The target is a Nudix hydrolase domain-containing protein from Lachnospiraceae.

Target sequence: MRLLKKITDMEILNKEGITEAEPRFAARAVMVNDNNEIAVMYSPVFHLYSLPGGGIQDGENRREAVKREVLEETGYLCEIVQELGYVYENRAHCDFVQYSYYYVVKTAGLQGQTNLEEDERKSGMHVQWHSLEETIRLITDPVHDTVQKKFIQAKDRTALEEFLRVRKTD

Starting nanobody, numbered sequentially along the chain: EVQLVESGGGLVQAGESLRLSCAASGSIFRILFMGWYRQPPGKQREGVAAITSSGITLYAESVKGRFAISKANAKNTVYLQMNSLRPEDTAVYYCKVDSAEADYWGQGTQVTVSS

All structures and binding changes here were predicted by computer, not measured.

The first mutant carried D98W in CDR3, where the binder's Asp98 had formed a salt bridge with Lys67 on a target helix. The complex was predicted to form far less readily, so the starting design remained the reference. No reliable binding mode emerged. A bulky, neutral indole cannot stand in for a carboxylate, and losing the charge pair probably hurt.

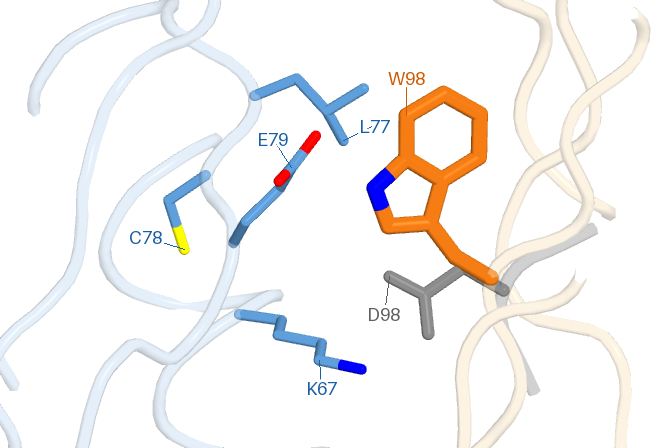
D98W beside target Lys67, Leu77 and Glu79, with the old side chain gray, the new one orange and target residues blue. In every panel, a dashed line is a polar contact in that particular model; the text goes by what most predictions agree on, which may be fewer bonds.

Next, L58A was paired with D98E. Leu58, in CDR2, had rested against the target's Leu77, Leu110, Gln111 and Gly112, while Asp98 held Lys67. The prediction flagged a large affinity loss, and both swaps were dropped. Again the binder could not be placed with confidence. Alanine gives up hydrophobic surface and glutamate moves the charge outward, so either could have been responsible.

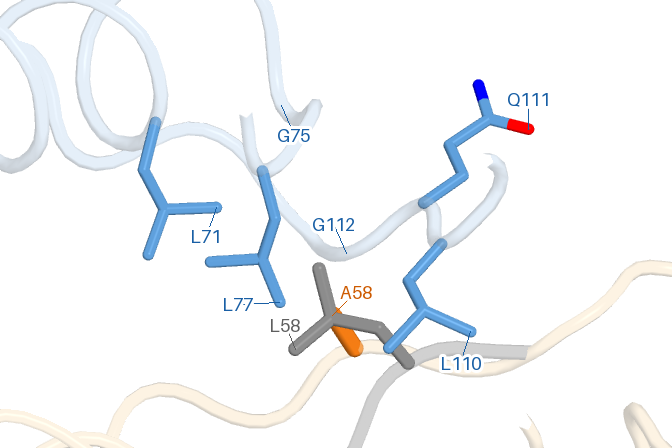
L58A among target Leu71, Leu77, Leu110, Gln111 and Gly112.

Y59L changed the neighboring CDR2 residue, whose backbone was hydrogen-bonded to that of target Gln111. In the model this variant engaged the target less strongly than the reference and was set aside. Leu59 only grazed Leu110 and Gln111, and the hydrogen bond was gone. Since leucine has the same backbone groups, the tyrosine side chain may have helped hold them in position.

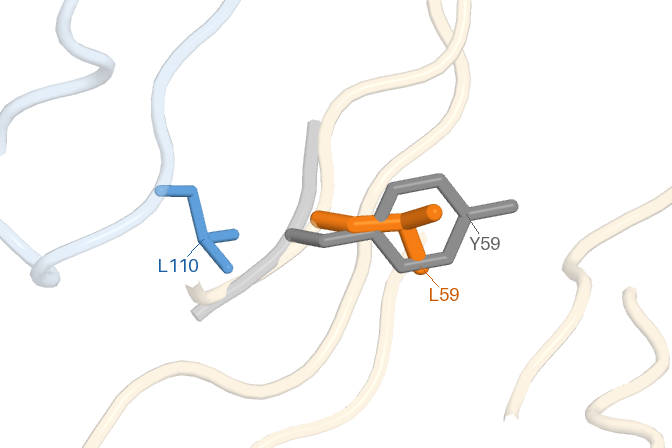
Y59L next to target Leu110.

L58V shortened the side chain lying against the target's Leu77 and its loop from Leu110 to Gly112. The modelled complex appeared more stable, and this mutant became the reference. Val58 kept Leu77, Leu110 and Gln111 but no longer reached Gly112. Elsewhere, binder Arg30 lost its hydrogen bond to target Gly59, and binder Asp103 its salt bridge to target Arg63. Those losses do not explain a gain, though a compact hydrophobe may simply have seated better.

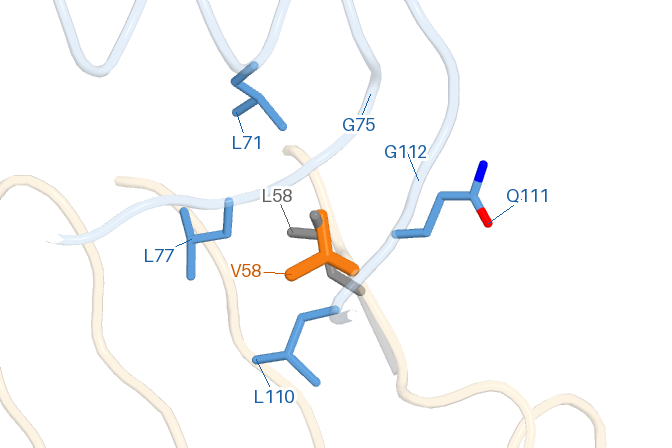
L58V with target Leu77, Leu110, Gln111 and Gly112.

On that background came I56Q and A100R. Ile56, in CDR2, had leaned on target Leu71, and Ala100, in CDR3, only brushed target Asn61 and Glu64. Together the swaps were predicted to make the binder stickier, and both entered the reference. Gln56 still touched Leu71, while Arg100 lay against Glu64, formed a salt bridge with it and hydrogen-bonded to the Gly59 backbone. Binder Arg30 regained its own bond to Gly59, and an unfavorable approach of binder Asp103 to target Glu79 disappeared. Arginine's reach and charge suit this acidic patch, but neither swap was tested alone.

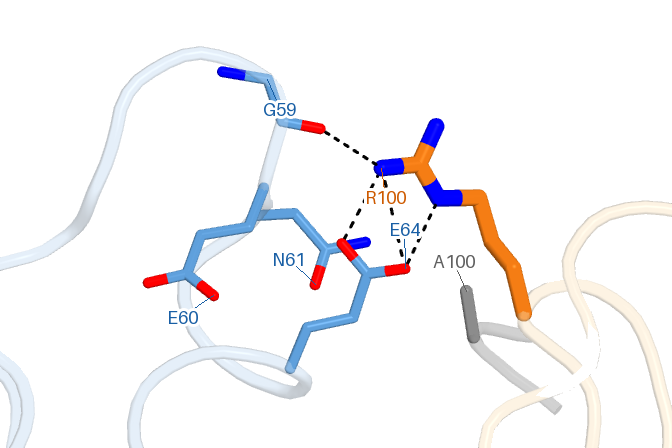
A100R facing target Gly59, Glu60, Asn61 and Glu64.

V58L and R100V then altered both Val58, on the target's Leu77 and Leu110 patch, and Arg100, bonded to Gly59 and Glu64. Computed binding was weaker, and the reference stood. Leu58 reached Gly112 again, Val100 touched Glu64 without any polar bond, and binder Leu32 lost contact with Glu64. Both swaps may have cost something, since leucine had already trailed valine at 58 and Val100 could not pair with an acid.

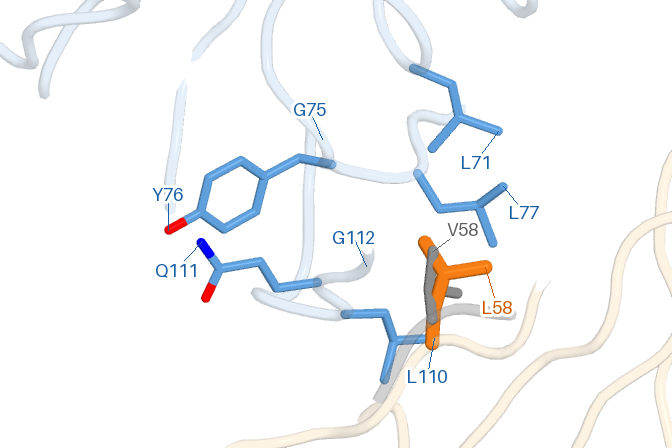
V58L amid target Leu77, Leu110, Gln111 and Gly112.

R30L, in CDR1, and R100G replaced the two arginines that each bonded to the target's Gly59 backbone and Glu64 carboxylate. The complex was expected to form less readily, so neither swap was kept. Leu30 merely lay against Glu64, and Gly100 made a backbone hydrogen bond to target Arg63. That was probably poor compensation for leaving Glu64 without either positive partner.

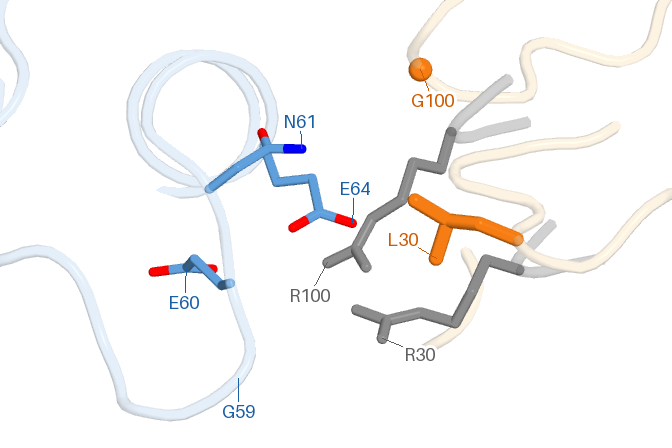
R100G and R30L around target Gly59, Glu60, Asn61 and Glu64.

Y59I revisited the tyrosine whose backbone paired with target Gln111. The model flagged a large loss of affinity, and Tyr59 stayed. No dependable arrangement of the two proteins was found. As with leucine, an aliphatic side chain apparently could not do the ring's job, and isoleucine's branching near the backbone may have made matters worse.

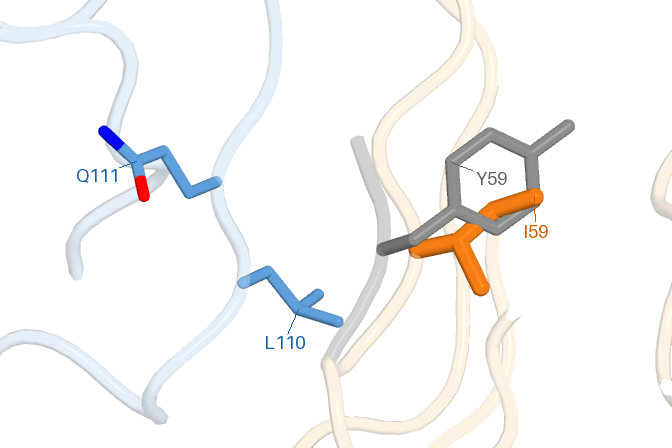
Y59I near target Leu110 and Gln111.

L32Q and V58N put amides in place of Leu32, in CDR1 against target Glu64, and Val58, against target Leu77, Leu110 and Gln111. This variant was predicted to engage far less strongly than the reference and was discarded. The binder docked differently, with Gln32 on target Glu117 and Asn58 making no lasting contact. An amide is a poor match for a pair of leucines, although the two swaps could not be separated.

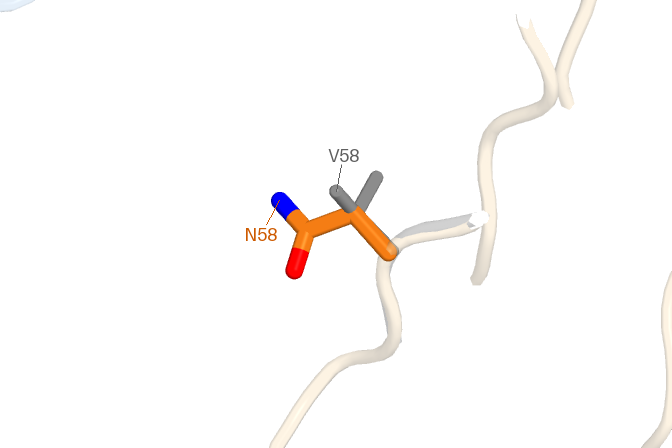
V58N, with the old binder laid onto the new pose and no target residue close enough to draw.

L32F made an aromatic of the CDR1 leucine that touched target Glu64. The predicted complex appeared more stable, and the swap joined the reference. Phe32 settled against the target's Lys67, Arg68 and Leu77, plausibly because a flat ring can use the long aliphatic stems of basic residues as well as a leucine. The gain came even though binder Asp103 again approached the like-charged target Glu79.

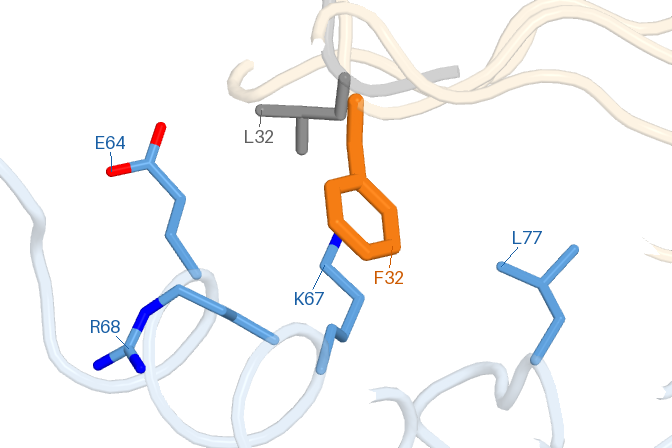
L32F with target Glu64, Lys67, Arg68 and Leu77.

F29L changed a CDR1 residue that had no persistent contact with the target. It left the modelled binder about as sticky as before, and Phe29 was retained. Leu29 made no regular contact either, as expected of a position outside the interface.

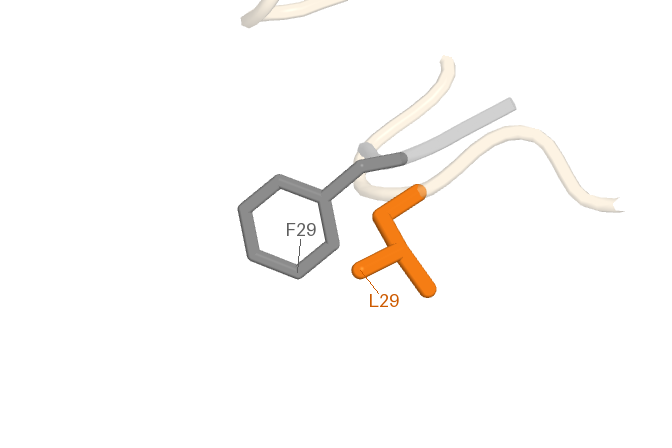
F29L, with no target residue near enough to draw.

D98L exchanged the partner of target Lys67 for a hydrophobe of similar size. Computed binding was much weaker, so Asp98 remained. Leu98 scarcely reached the target's Lys67 and Glu79, while binder Phe32 lost Arg68 and binder Arg100 lost its bond to Gly59. Taken with the tryptophan result, this suggested that the missing charge mattered beyond any question of bulk.

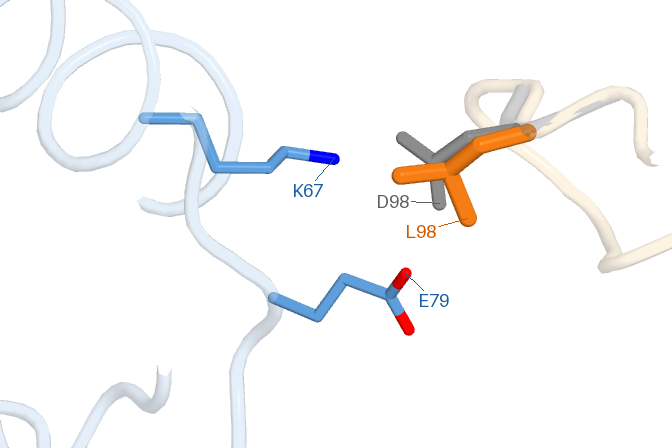
D98L near target Lys67 and Glu79.

F32N removed the ring lying on the target's Lys67, Arg68 and Leu77. The complex was predicted to form about as readily, and the reference kept Phe32. Asn32 made only glancing contact with Glu64 and Lys67. The contacts do not explain why this cost so little, but they caution against treating the ring as essential.

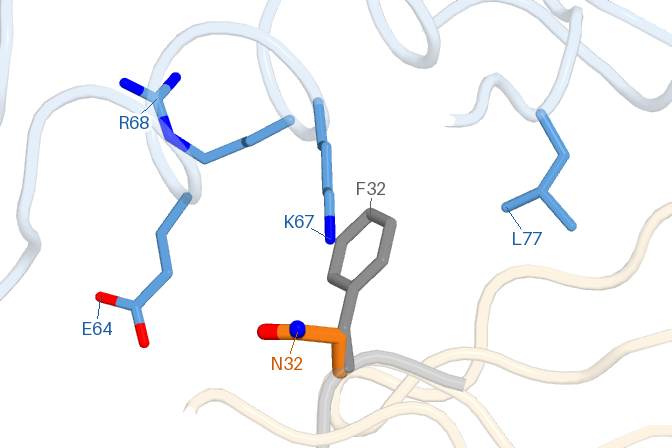
F32N with target Glu64, Lys67, Arg68 and Leu77.

Q56N was combined with R100H. In the current reference, Gln56 touched target Leu71 and hydrogen-bonded to the backbone of target Gln113, while Arg100 held Gly59 and Glu64. The prediction flagged an affinity loss, and the pair was dropped. Asn56 hardly reached Leu71 and missed Gln113, His100 touched Glu64 without either of arginine's bonds, and binder Phe32 slipped off Arg68. Both replacements were probably too short, and histidine is also mostly uncharged at neutral pH.

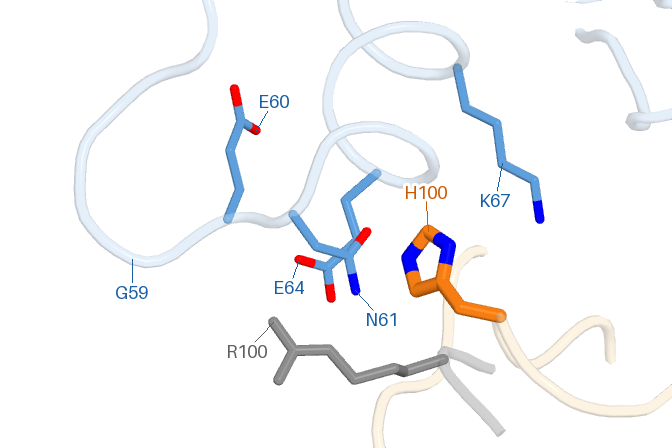
R100H beside target Gly59, Asn61, Glu64 and Lys67.

R100H was also tried with F32N, replacing the binder's link to Gly59 and Glu64 along with its ring on Lys67, Arg68 and Leu77. In the model this mutant engaged less strongly than the reference and was not kept. Asn32 and His100 both touched target Glu64 and hydrogen-bonded to it. Because F32N alone had made little difference, R100H was the likelier cause, suggesting that neutral hydrogen bonds could not replace the arginine's interactions.

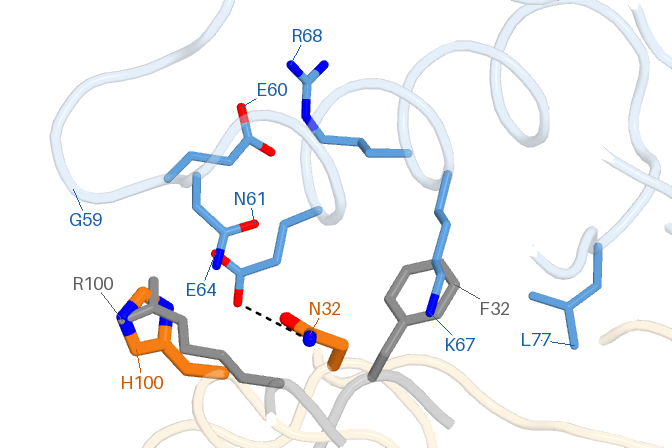
R100H and F32N with target Gly59, Glu64, Lys67, Arg68 and Leu77.

R30H made the same exchange at the other arginine bonded to target Gly59 and Glu64. The modelled complex appeared about as stable as the reference, which kept Arg30. His30 only skimmed Glu64. With Arg100 still available to that acid, Arg30 may have been largely redundant, so two similar-looking salt bridges need not be worth the same.

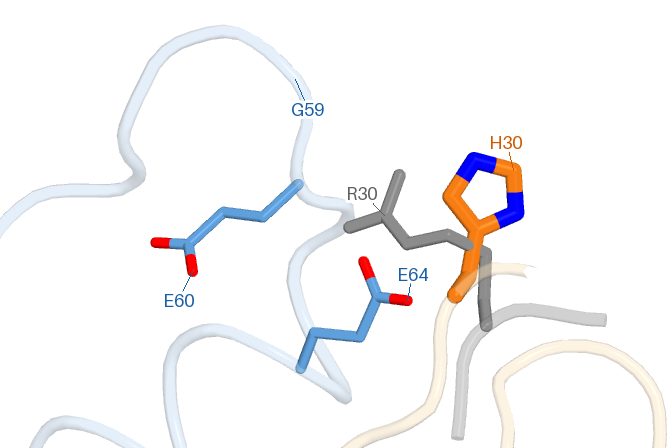
R30H near target Gly59, Glu60 and Glu64.

V58F enlarged the valine resting on the target's Leu77, Leu110 and Gln111. It was predicted to make the binder far less sticky, and Val58 stayed. Phe58 added target Leu71 and Gly112 to those contacts, and binder Phe32 also reached Leu71, while binder Asp98 and Asp103 gained contacts with Lys67. However, Phe32 lost Arg68, Gln56 lost Leu71, and the backbone bond between binder Tyr59 and target Gln111 broke. The ring probably wedged CDR2 out of position, which the extra contacts could not offset.

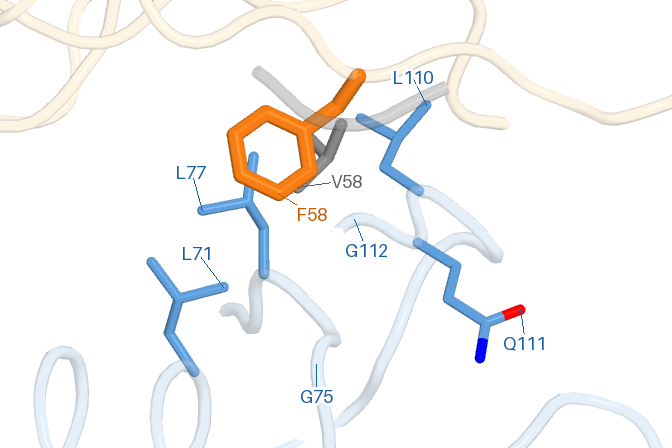
V58F among target Leu71, Leu77, Leu110, Gln111 and Gly112.

The best design overall carried L32F, I56Q, L58V and A100R. It was predicted to bind far better than the starting nanobody, with a confidently modelled interface.

Final sequence: EVQLVESGGGLVQAGESLRLSCAASGSIFRIFFMGWYRQPPGKQREGVAAITSSGQTVYAESVKGRFAISKANAKNTVYLQMNSLRPEDTAVYYCKVDSREADYWGQGTQVTVSS

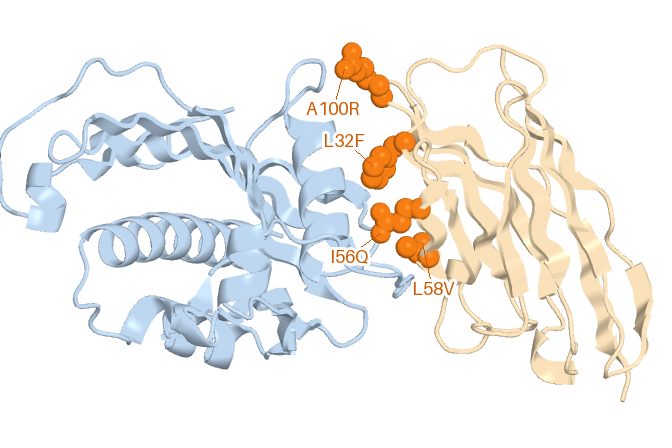
The final complex, with the target pale blue, the binder pale orange and side chains that differ from the start as orange spheres.

Against this target, the predictions favor matched charges along the helix bearing Glu64 and Lys67, and a close fit beside Leu77 and Leu110. On the binder, that means aspartate at 98 for Lys67 and arginine at 100 for Glu64 and the Gly59 backbone. Position 58 does best with a compact hydrophobe, valine, and tyrosine at 59 appears to support the backbone pairing with Gln111. Glutamine at 56 reaches Leu71 and Gln113, though its own contribution was never isolated. Phenylalanine beat leucine at 32, but asparagine did about as well, and positions 29 and 30 also showed tolerance. Binder Phe33 on target Leu77, and binder Tyr37 and Lys96 on target Glu79, complete the interface but went untested. The predictions argue against hydrophobes at 98, short or neutral residues at 100, aliphatic residues at 59, and extra bulk at 58, even when it adds contacts.